# Tuning a minibinder against the Rex repressor, step by step

The target is Rex, a redox-sensing transcriptional repressor from a Spirochaetota bacterium.

Target sequence, possibly one domain of the protein: MIKGKDGTVIPKVVIERLPRYYRYFDWLDNQGEKISSKNLGDLMGSSASQVRLDLSYFGDFGQQGYGYNIKKLKSELAKILRINSRTNTIIIGVGNVGRALTRYKPFSSSGIYISALFDIKPSIIGEMVNNIMVHDIKNLAEYVTVNNIEIAIMAVPKEIANEIASSLVKCGIKGILNFAPLDLDLRNKIPVENIHIIDKILALSFMIKERPE

Starting minibinder sequence: SDRVFMIALILMMMIDDGDFDNEEVIDALEKAIDKDEDVSEEMRELFKEVFSLMRLAMKTKDPKKRPKIIKRIQKLLARLLEIDEEFEEEEEDS

Predicted structure:
């Protein structure tokens, strides 16, 4: 359970919107000093009241009628999201997706640092991928403990995804970003974000068909 | 750019899942690349080859030919990510 500044339980949907608020404030930085809840809502496709409610969980960021200070709110969101801190992260599965994720520059600029990759294939254990070593998955638990790893990114085949997820929970991983093609059900154990990009593509494909010329 | 990375990642995941049957998705991704001002001419040519090979893979039923097409696509996508990373590093250093 995650609580706001006054101890109120924060809805999951509000937490999920925080990175989106940060992106808008990062974009708005150096374009003006303040933005109203109405104008921010218009940019984000949200109501002014939704914006005010969401941000109220995390502090007193604005004066009635004066709007939100862009630099102040960006700074406070960066602290909440730990963007200027270091979060040690590992990748499980060294296929094309796992290798590609080592090159995703927004990870490090957002405080996410890939410390190691893990795989079972002897032919790739010991390989350097973008200057990051591939370790034997047998050493996963020791590595996580010794190196204070908080997040695991799973890019494994679906057949082993549940087994790997169970091992990660047991060794003290605090959260999982899952690219494997199934939903992990760890609701009572640790936070999981399941990424199914095909769902977004199929929705986009439908919208393209329905769009008038 | 972030769009180049995300499109390459989407295509890699489509290949890994074996999902080649939606040409409209390929058309949408191609249009997104065409609109991106930060895509170099070299990257544009590589994407053209990738999209062409994706469409060829959709039409190819031969179990010997299709994996070779897929392997070529994967190599091009890896090259795209290398070029995109090099381009962004040069912009930061400038």
């Amino acid at each position: 359970m995650i609580k706001g500044k006054d101890g109120t339980v924060i809805p999951k949907v509000v937490i999920e919107r925080l990175p989106r608020y940060y992106r808008y404030f990062d974009w708005l930085d150096n374009q003006g000093e303040k933005i109203s809840s109405k104008n921010l809502g218009d940019l984000m496709g949200s109501s002014a009241s939704q914006v005010r409610l969401d941000l109220s969980y995390f502090g007193d960021f604005g004066q009635q009628g004066y709007g939100y200070n862009i630099k102040k709110l960006k700074s406070e969101l960066a602290k909440i999201l730990r963007i200027n801190s270091r979060t040690n992260t590992i990748i499980i599965g060294v296929g094309n997706v796992g290798r590609a994720l080592t090159r995703y520059k927004p990870f490090s600029s957002s405080g996410i640092y890939i410390s190691a990759l893990f795989d079972i294939k002897p032919s790739i254990i010991g390989e350097m991928v973008n200057n990051i070593m591939v370790h034997d998955i047998k050493n996963l638990a020791e590595y996580v403990t010794v190196n204070n790893i908080e997040i695991a990114i799973m890019a494994v085949p679906k057949e082993i995804a549940n087994e790997i997820a169970s091992s990660l929970v047991k060794c003290g991983i605090k959260g999982i970003l899952n690219f494997a093609p199934l939903d992990l059900d760890l609701r009572n154990k640790i936070p999981v974000e399941n990424i199914h990009i095909i769902d977004k593509i199929l929705a986009l494909s439908f919208m393209i068909k329905e769009r008038p010329e | 750019s972030d769009r180049v990375f995300m499109i390459a990642l989407i295509l890699m995941m489509m290949i890994d899942d074996g999902d080649f049957d939606n040409e409209e998705v390929i058309d949408a991704l191609e249009k997104a690349i065409d609109k991106d001002e930060d895509v170099s001419e070299e990257m544009r040519e590589l994407f053209k080859e990738v999209f062409s090979l994706m469409r060829l893979a959709m039409k190819t039923k031969d179990p010997k030919k299709r994996p070779k097409i897929i392997k070529r696509i994967q190599k091009l996508l890896a090259r795209l990510l290398e070029i995109d990373e090099e381009f962004e590093e040069e912009e930061e250093d400038s």

The site spans two helical stretches of Rex, N96 to K105 and I197 to K209, along with loops around V156 and A180. The binder has 94 residues, and every residue named here with a higher number belongs to the target.

All structures and binding outcomes below are computational estimates, and none has been measured. Each step applied one or more mutations to the running best and was compared with it.

## Step 1: D2Q

D2Q removed a negative charge at the start of binder helix 1. D2 had no reliable contacts, because the starting design could not be placed on Rex with confidence. The mutant ranked about the same and was not kept. Its placement was just as uncertain, leaving no interface to interpret.

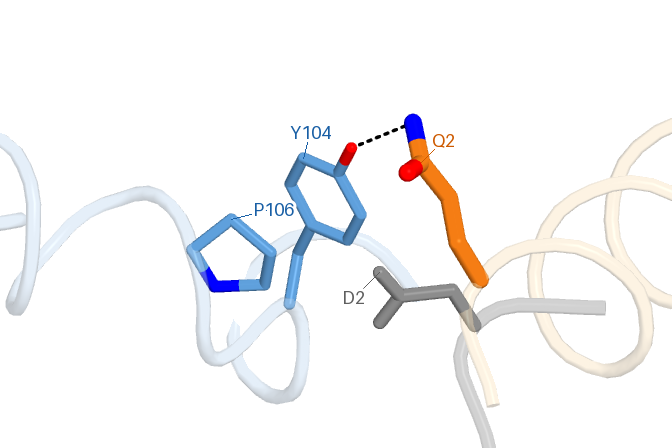
D2Q near target Y104 and P106, with the old side chain in gray, the new one in orange and target residues in blue. These views use one predicted model apiece and draw its polar contacts as dashes; the text goes by what most predictions agree on, which may be fewer bonds.

## Step 2: M12A

M12A cut a long side chain in helix 1 down to a methyl group. With the binder still unplaced, M12 had no known partners.

Predicted affinity increased, and this design became the running best. The complex now had a well-defined arrangement, with A12 resting on target N96 and V97. Methionine had probably been too bulky to let the helix approach that surface.

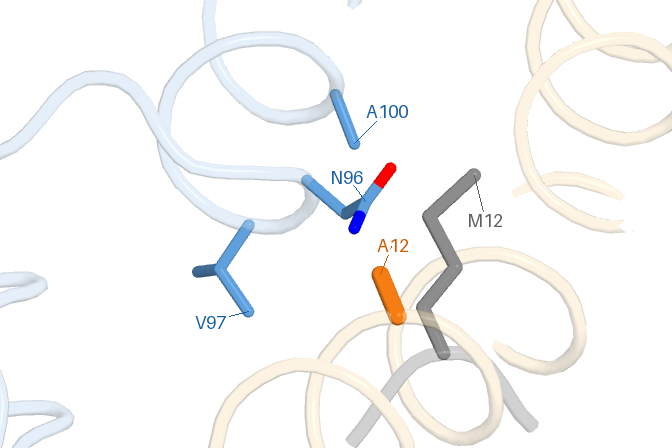
M12A with target N96, V97 and A100.

## Step 3: A12H

A12H put an imidazole ring where alanine lay against target N96 and V97.

The mutation was predicted to be damaging, and A12 stayed. The binder again lacked a reliable placement. Methionine and histidine differ in chemistry but are both much larger than alanine, which suggests that space is the constraint here.

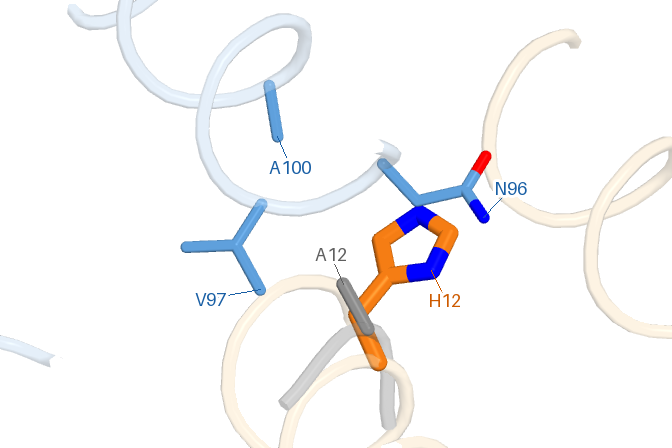
A12H with target N96, V97 and A100.

## Step 4: D17Y

D17Y replaced a short acidic residue in helix 1, which touched target P181, with a large aromatic one.

This was predicted to strengthen binding and was carried forward. Y17 hydrogen-bonded to the backbone of target A155 and V156 and lay against F179, A180 and P181. Elsewhere, binder I15 picked up a contact with N96, D16 with V97 and L81 with R103. A ring probably suits these largely nonpolar loops better than a carboxylate, which is costly to strip of water.

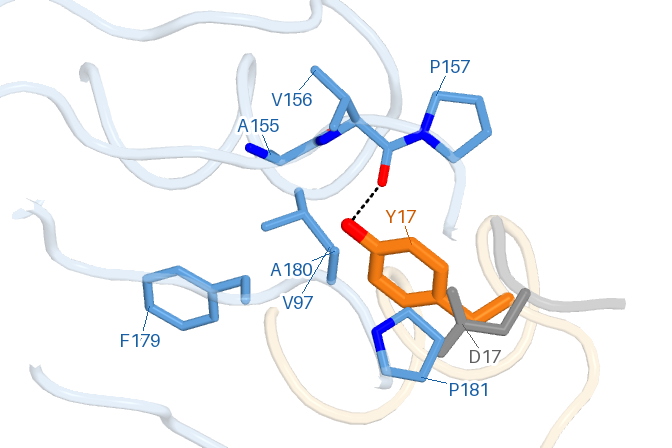
D17Y with target V97, A155, V156, P157, F179, A180 and P181.

## Step 5: D2K+F5I+V25I

Three mutations came together in D2K+F5I+V25I. In helix 1, D2 grazed target P106 and F5 nestled against A100, L101 and Y104. In helix 2, V25 only brushed I201.

Predicted affinity decreased sharply, and the set was discarded. K2 found no lasting partner, and I5 retained only Y104. I25 pressed against I201 and binder L9 gained L101, while the I15–N96 and E82–R103 contacts disappeared. Losing the broad ring of F5 is a plausible cause, although no mutation was tested alone.

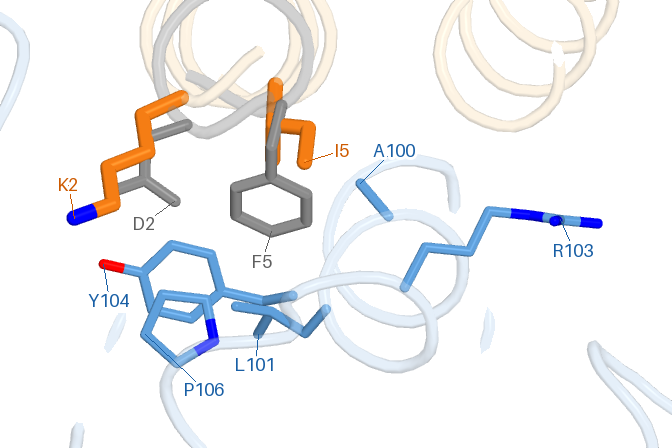
F5I and D2K with target A100, L101, R103, Y104 and P106.

## Step 6: L77A+L81M+E85Q

L77A+L81M+E85Q altered helix 4. L77 had skimmed target N96, L81 had leaned on A100 and R103, and E85 had formed a salt bridge with R103 while touching K105.

The combination ranked lower and was dropped. A77 made no stable contact, M81 kept the partners of leucine, and Q85 offered R103 only a hydrogen bond. The L9, I15 and E82 contacts shifted as in step 5. Neutralizing an acid beside two basic target residues may explain the decline, but the other mutations could share the blame.

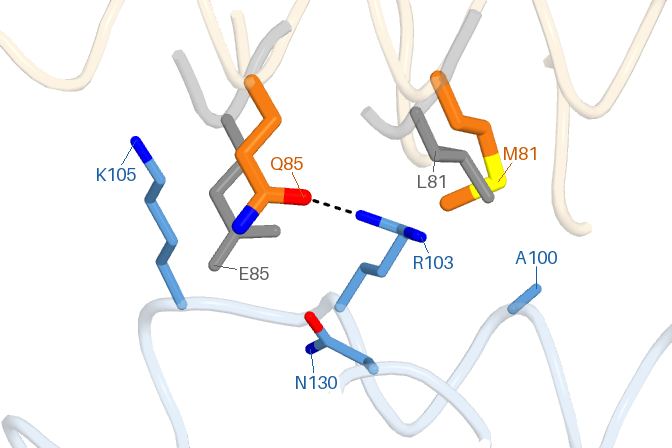
E85Q and L81M with target A100, R103, K105 and N130.

## Step 7: Q74H

Q74H exchanged a flexible amide in helix 4, which rested on target N96, for a rigid ring.

It was predicted to weaken binding, so Q74 remained. H74 still touched N96 and even hydrogen-bonded to it. Binder L9 gained L101, but I15 lost N96, and both L81 and E82 lost R103. Accommodating the ring may have displaced helix 4 enough to outweigh the new bond.

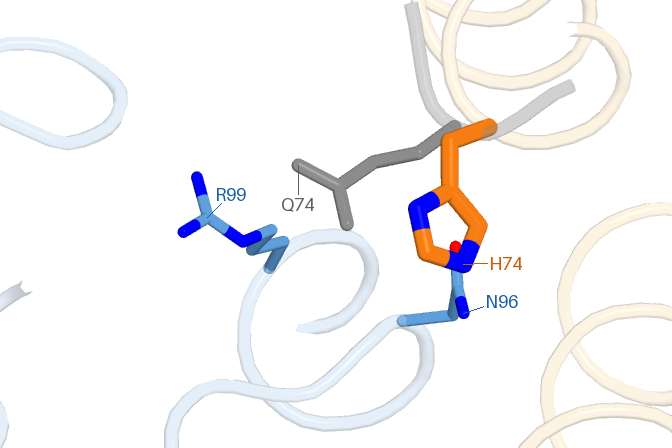
Q74H with target N96 and R99.

## Step 8: Y17F

Y17F removed the hydroxyl from the tyrosine that hydrogen-bonded to the target backbone at A155 and V156 and covered F179, A180 and P181.

The change was predicted to be tolerated, with no gain, and the running best kept Y17. F17 lost the hydrogen bonds but contacted A155, F179, A180 and P181, while binder L81 slipped off R103. This comparison suggests that the ring supplied most of the benefit in step 4.

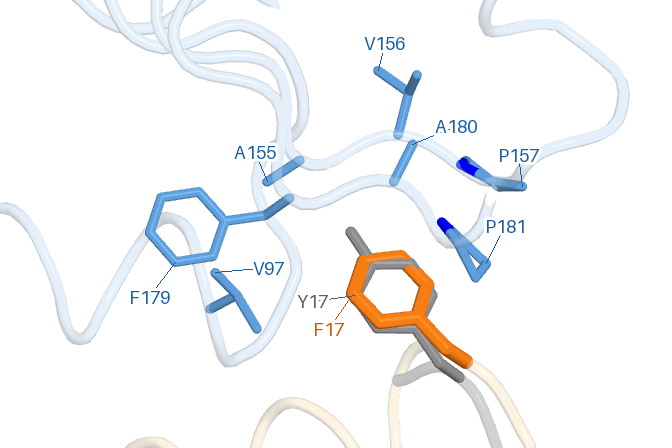
Y17F with target V97, A155, V156, P157, F179, A180 and P181.

## Step 9: E88A

E88A truncated a glutamate in helix 4 that made only glancing contact with target K105.

Predicted affinity was essentially unchanged, and the mutation was not adopted. A88 touched K105 just as lightly. Opposite charges at the edge of an interface often contribute little, being screened by water.

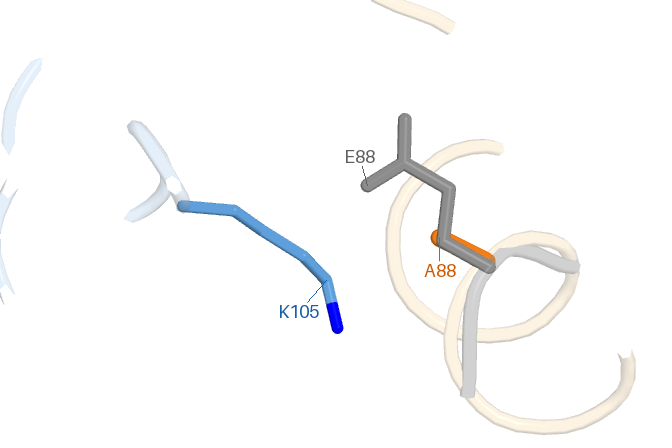
E88A with target K105.

## Step 10: E82Q

E82Q neutralized a helix 4 residue that lay against target R103, while preserving its length.

The design ranked level with the running best, which kept E82. Q82 sat against R103 as glutamate had, so the negative charge appears dispensable here.

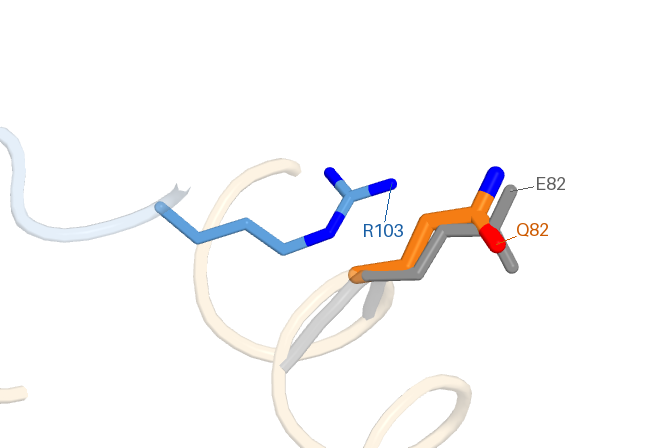
E82Q with target R103.

## Step 11: E82N

E82N both neutralized and shortened the same glutamate beside target R103.

Predicted affinity decreased, and the mutation was set aside. N82 hydrogen-bonded to R103 instead of packing along it. Binder V25 gained L202, while I15 lost N96 and L81 lost R103. Since glutamine was tolerated, the shorter reach is a likelier cause than the missing charge.

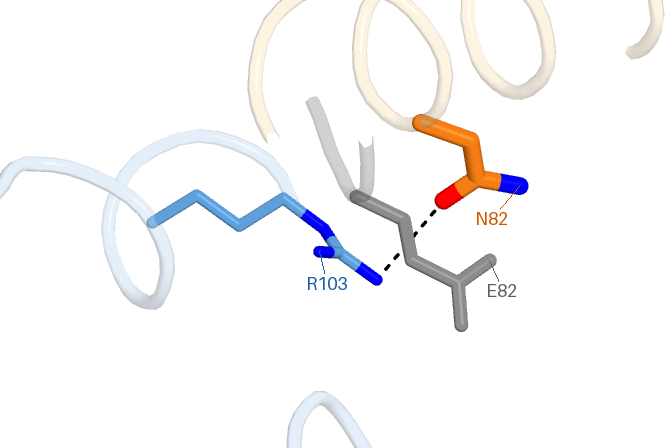
E82N with target R103.

## Step 12: Q74S

Q74S placed a small hydroxyl-bearing side chain where glutamine met target N96.

The mutation was predicted to be advantageous and joined M12A and D17Y in the running best. S74 hydrogen-bonded to N96, although binder I15 lost its packing there. Histidine had also bonded to N96 yet ranked lower, so the likely advantage of serine is that it makes the bond without crowding.

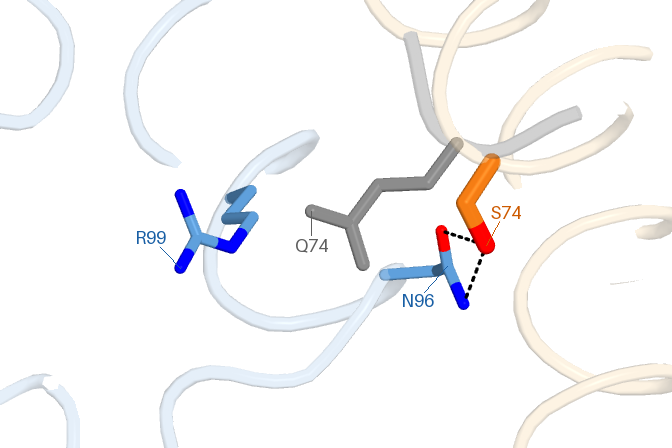
Q74S with target N96 and R99.

## Step 13: I15N

I15N made a hydrophobic helix 1 residue polar. By now, I15 had only marginal contact with target N96.

This design ranked lower, and I15 was retained. N15 was equally peripheral, but binder D16 lost its contact with V97 and E88 its contact with K105. The direct contacts of position 15 do not explain the result. Asparagine is a poor helix former and may have disturbed the local structure.

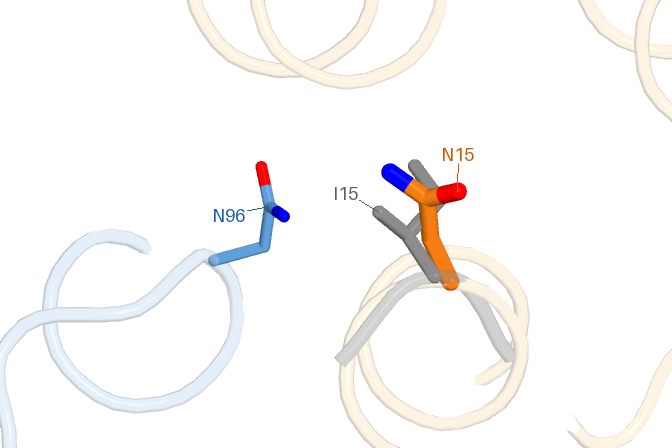
I15N with target N96.

## Step 14: I83V

I83V trimmed one carbon from a helix 4 residue with no persistent target contact.

Predicted binding stayed about the same, and the running best was left alone. V83 also stayed clear of Rex, as expected for a conservative change outside the interface.

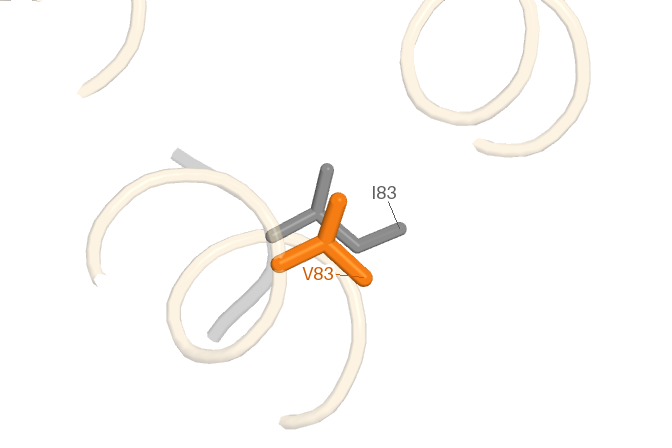
I83V, with no target residue close enough to be drawn.

## Step 15: I10S

I10S introduced a small polar residue into helix 1, where isoleucine lay against target I197 and I201.

The mutation was predicted to be tolerated but no improvement, so I10 stayed. S10 kept I201 and lost I197. Even a well-matched hydrophobic contact can apparently be given up at little cost.

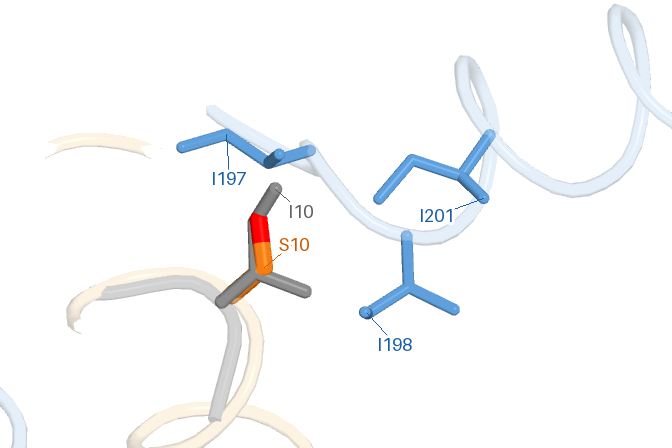
I10S with target I197, I198 and I201.

## Step 16: A28V

A28V enlarged a helix 2 residue that had no regular partner on Rex.

The ranking hardly moved, and A28 was kept. V28 just reached target S205, probably too slight a contact to matter.

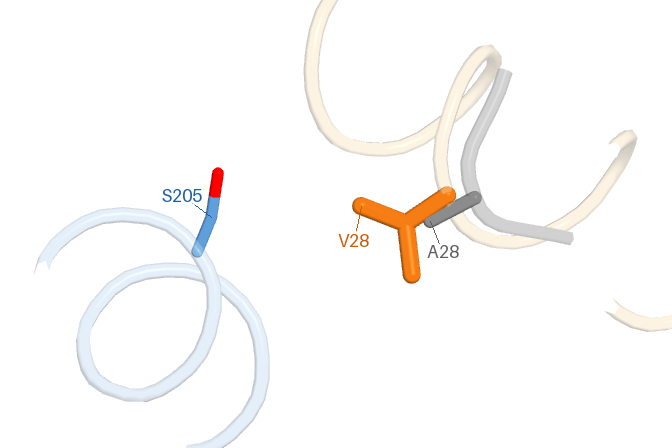
A28V with target S205.

## Step 17: E24K+A78D+E82R

E24K+A78D+E82R reversed two charges and added another. In helix 2, E24 formed a salt bridge with target K209. In helix 4, A78 had no consistent contact and E82 rested on R103.

The trio was predicted to strengthen binding and became the running best. K24 now sat near the like-charged K209, and R82 packed against R103 despite their shared positive charge. D78 grazed R103, and binder M14 gained a contact with I198.

These contacts do not readily explain the gain. Arginine does have the reach that seemed useful at position 82, and D78 might offset some repulsion, but no single mutation can be credited.

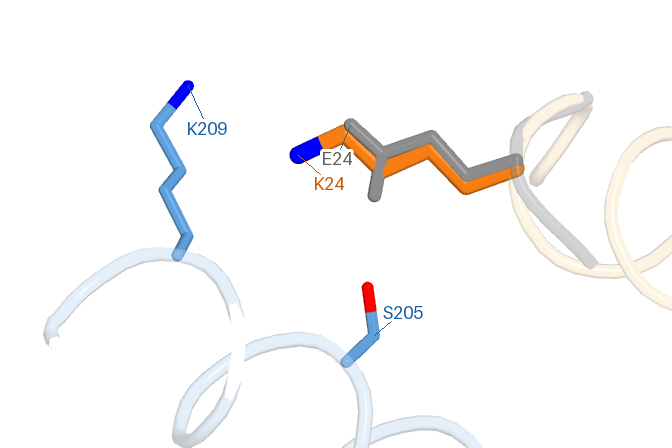
E24K with target S205 and K209.

## Step 18: F5L+M13F+N22M

F5L+M13F+N22M changed two helix 1 residues and a loop residue. F5 covered target A100, L101 and Y104, M13 fitted against V97, F179 and I197, and N22 lightly touched L202.

The set was predicted to weaken binding severely and was rejected. L5 held only Y104, F13 kept V97 and I197 but lost F179, and M22 made no sustained contact. Binder F20 gained I198.

As in step 5, an aliphatic residue at position 5 lost A100 and L101, which again points to the ring. A rigid phenylalanine may also fit position 13 less well than flexible methionine, and these effects cannot be separated.

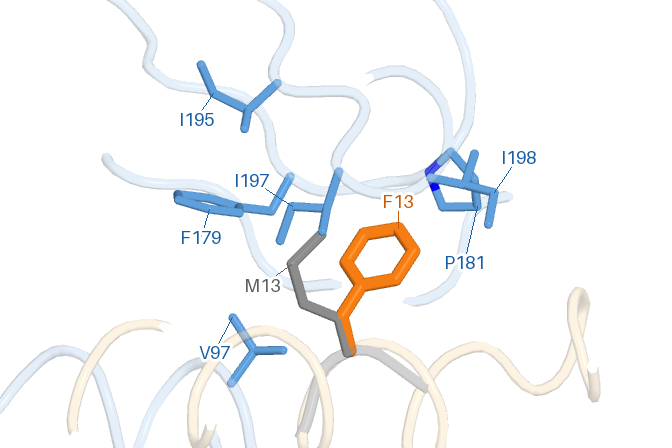
M13F with target V97, F179, P181, I195, I197 and I198.

## The best design

The overall best came from step 17 and carried M12A+D17Y+E24K+Q74S+A78D+E82R. It ranked far higher than the start and had a confidently predicted interface.

Its sequence: SDRVFMIALILAMMIDYGDFDNEKVIDALEKAIDKDEDVSEEMRELFKEVFSLMRLAMKTKDPKKRPKIIKRISKLLDRLLRIDEEFEEEEEDS

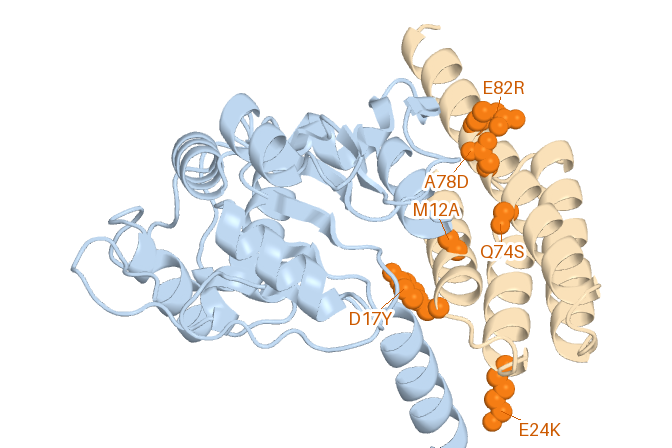
The whole final complex, with the target in pale blue, the binder in pale orange and side chains that differ from the start as orange spheres.

## What Rex wants from a binder

The predictions favor an interface carried mainly by binder helix 1. Position 12 should be small, like alanine, against target N96 and V97. Position 17 should be aromatic against F179, A180 and P181, with the hydroxyl optional. F5 on A100, L101 and Y104 and M13 on V97, F179 and I197 look worth preserving, though they were only changed in combinations. L9, M14 and V25 added nonpolar contacts, and D16 hydrogen-bonded to N96 and the backbone of N96 and V97, but none was tested alone.

On helix 4, the predictions favor a small hydrogen-bonding residue at position 74 facing N96, and a long side chain at 82 beside R103, where charge seems secondary. More tentatively, they favor keeping L81 on A100 and the salt bridge from E85 to R103. The substitutions tried alone at positions 10, 28, 83 and 88 made little difference.

The predictions argue against bulk at position 12, histidine at 74, asparagine at 15 or 82, and probably replacing the ring at 5 with an aliphatic side chain.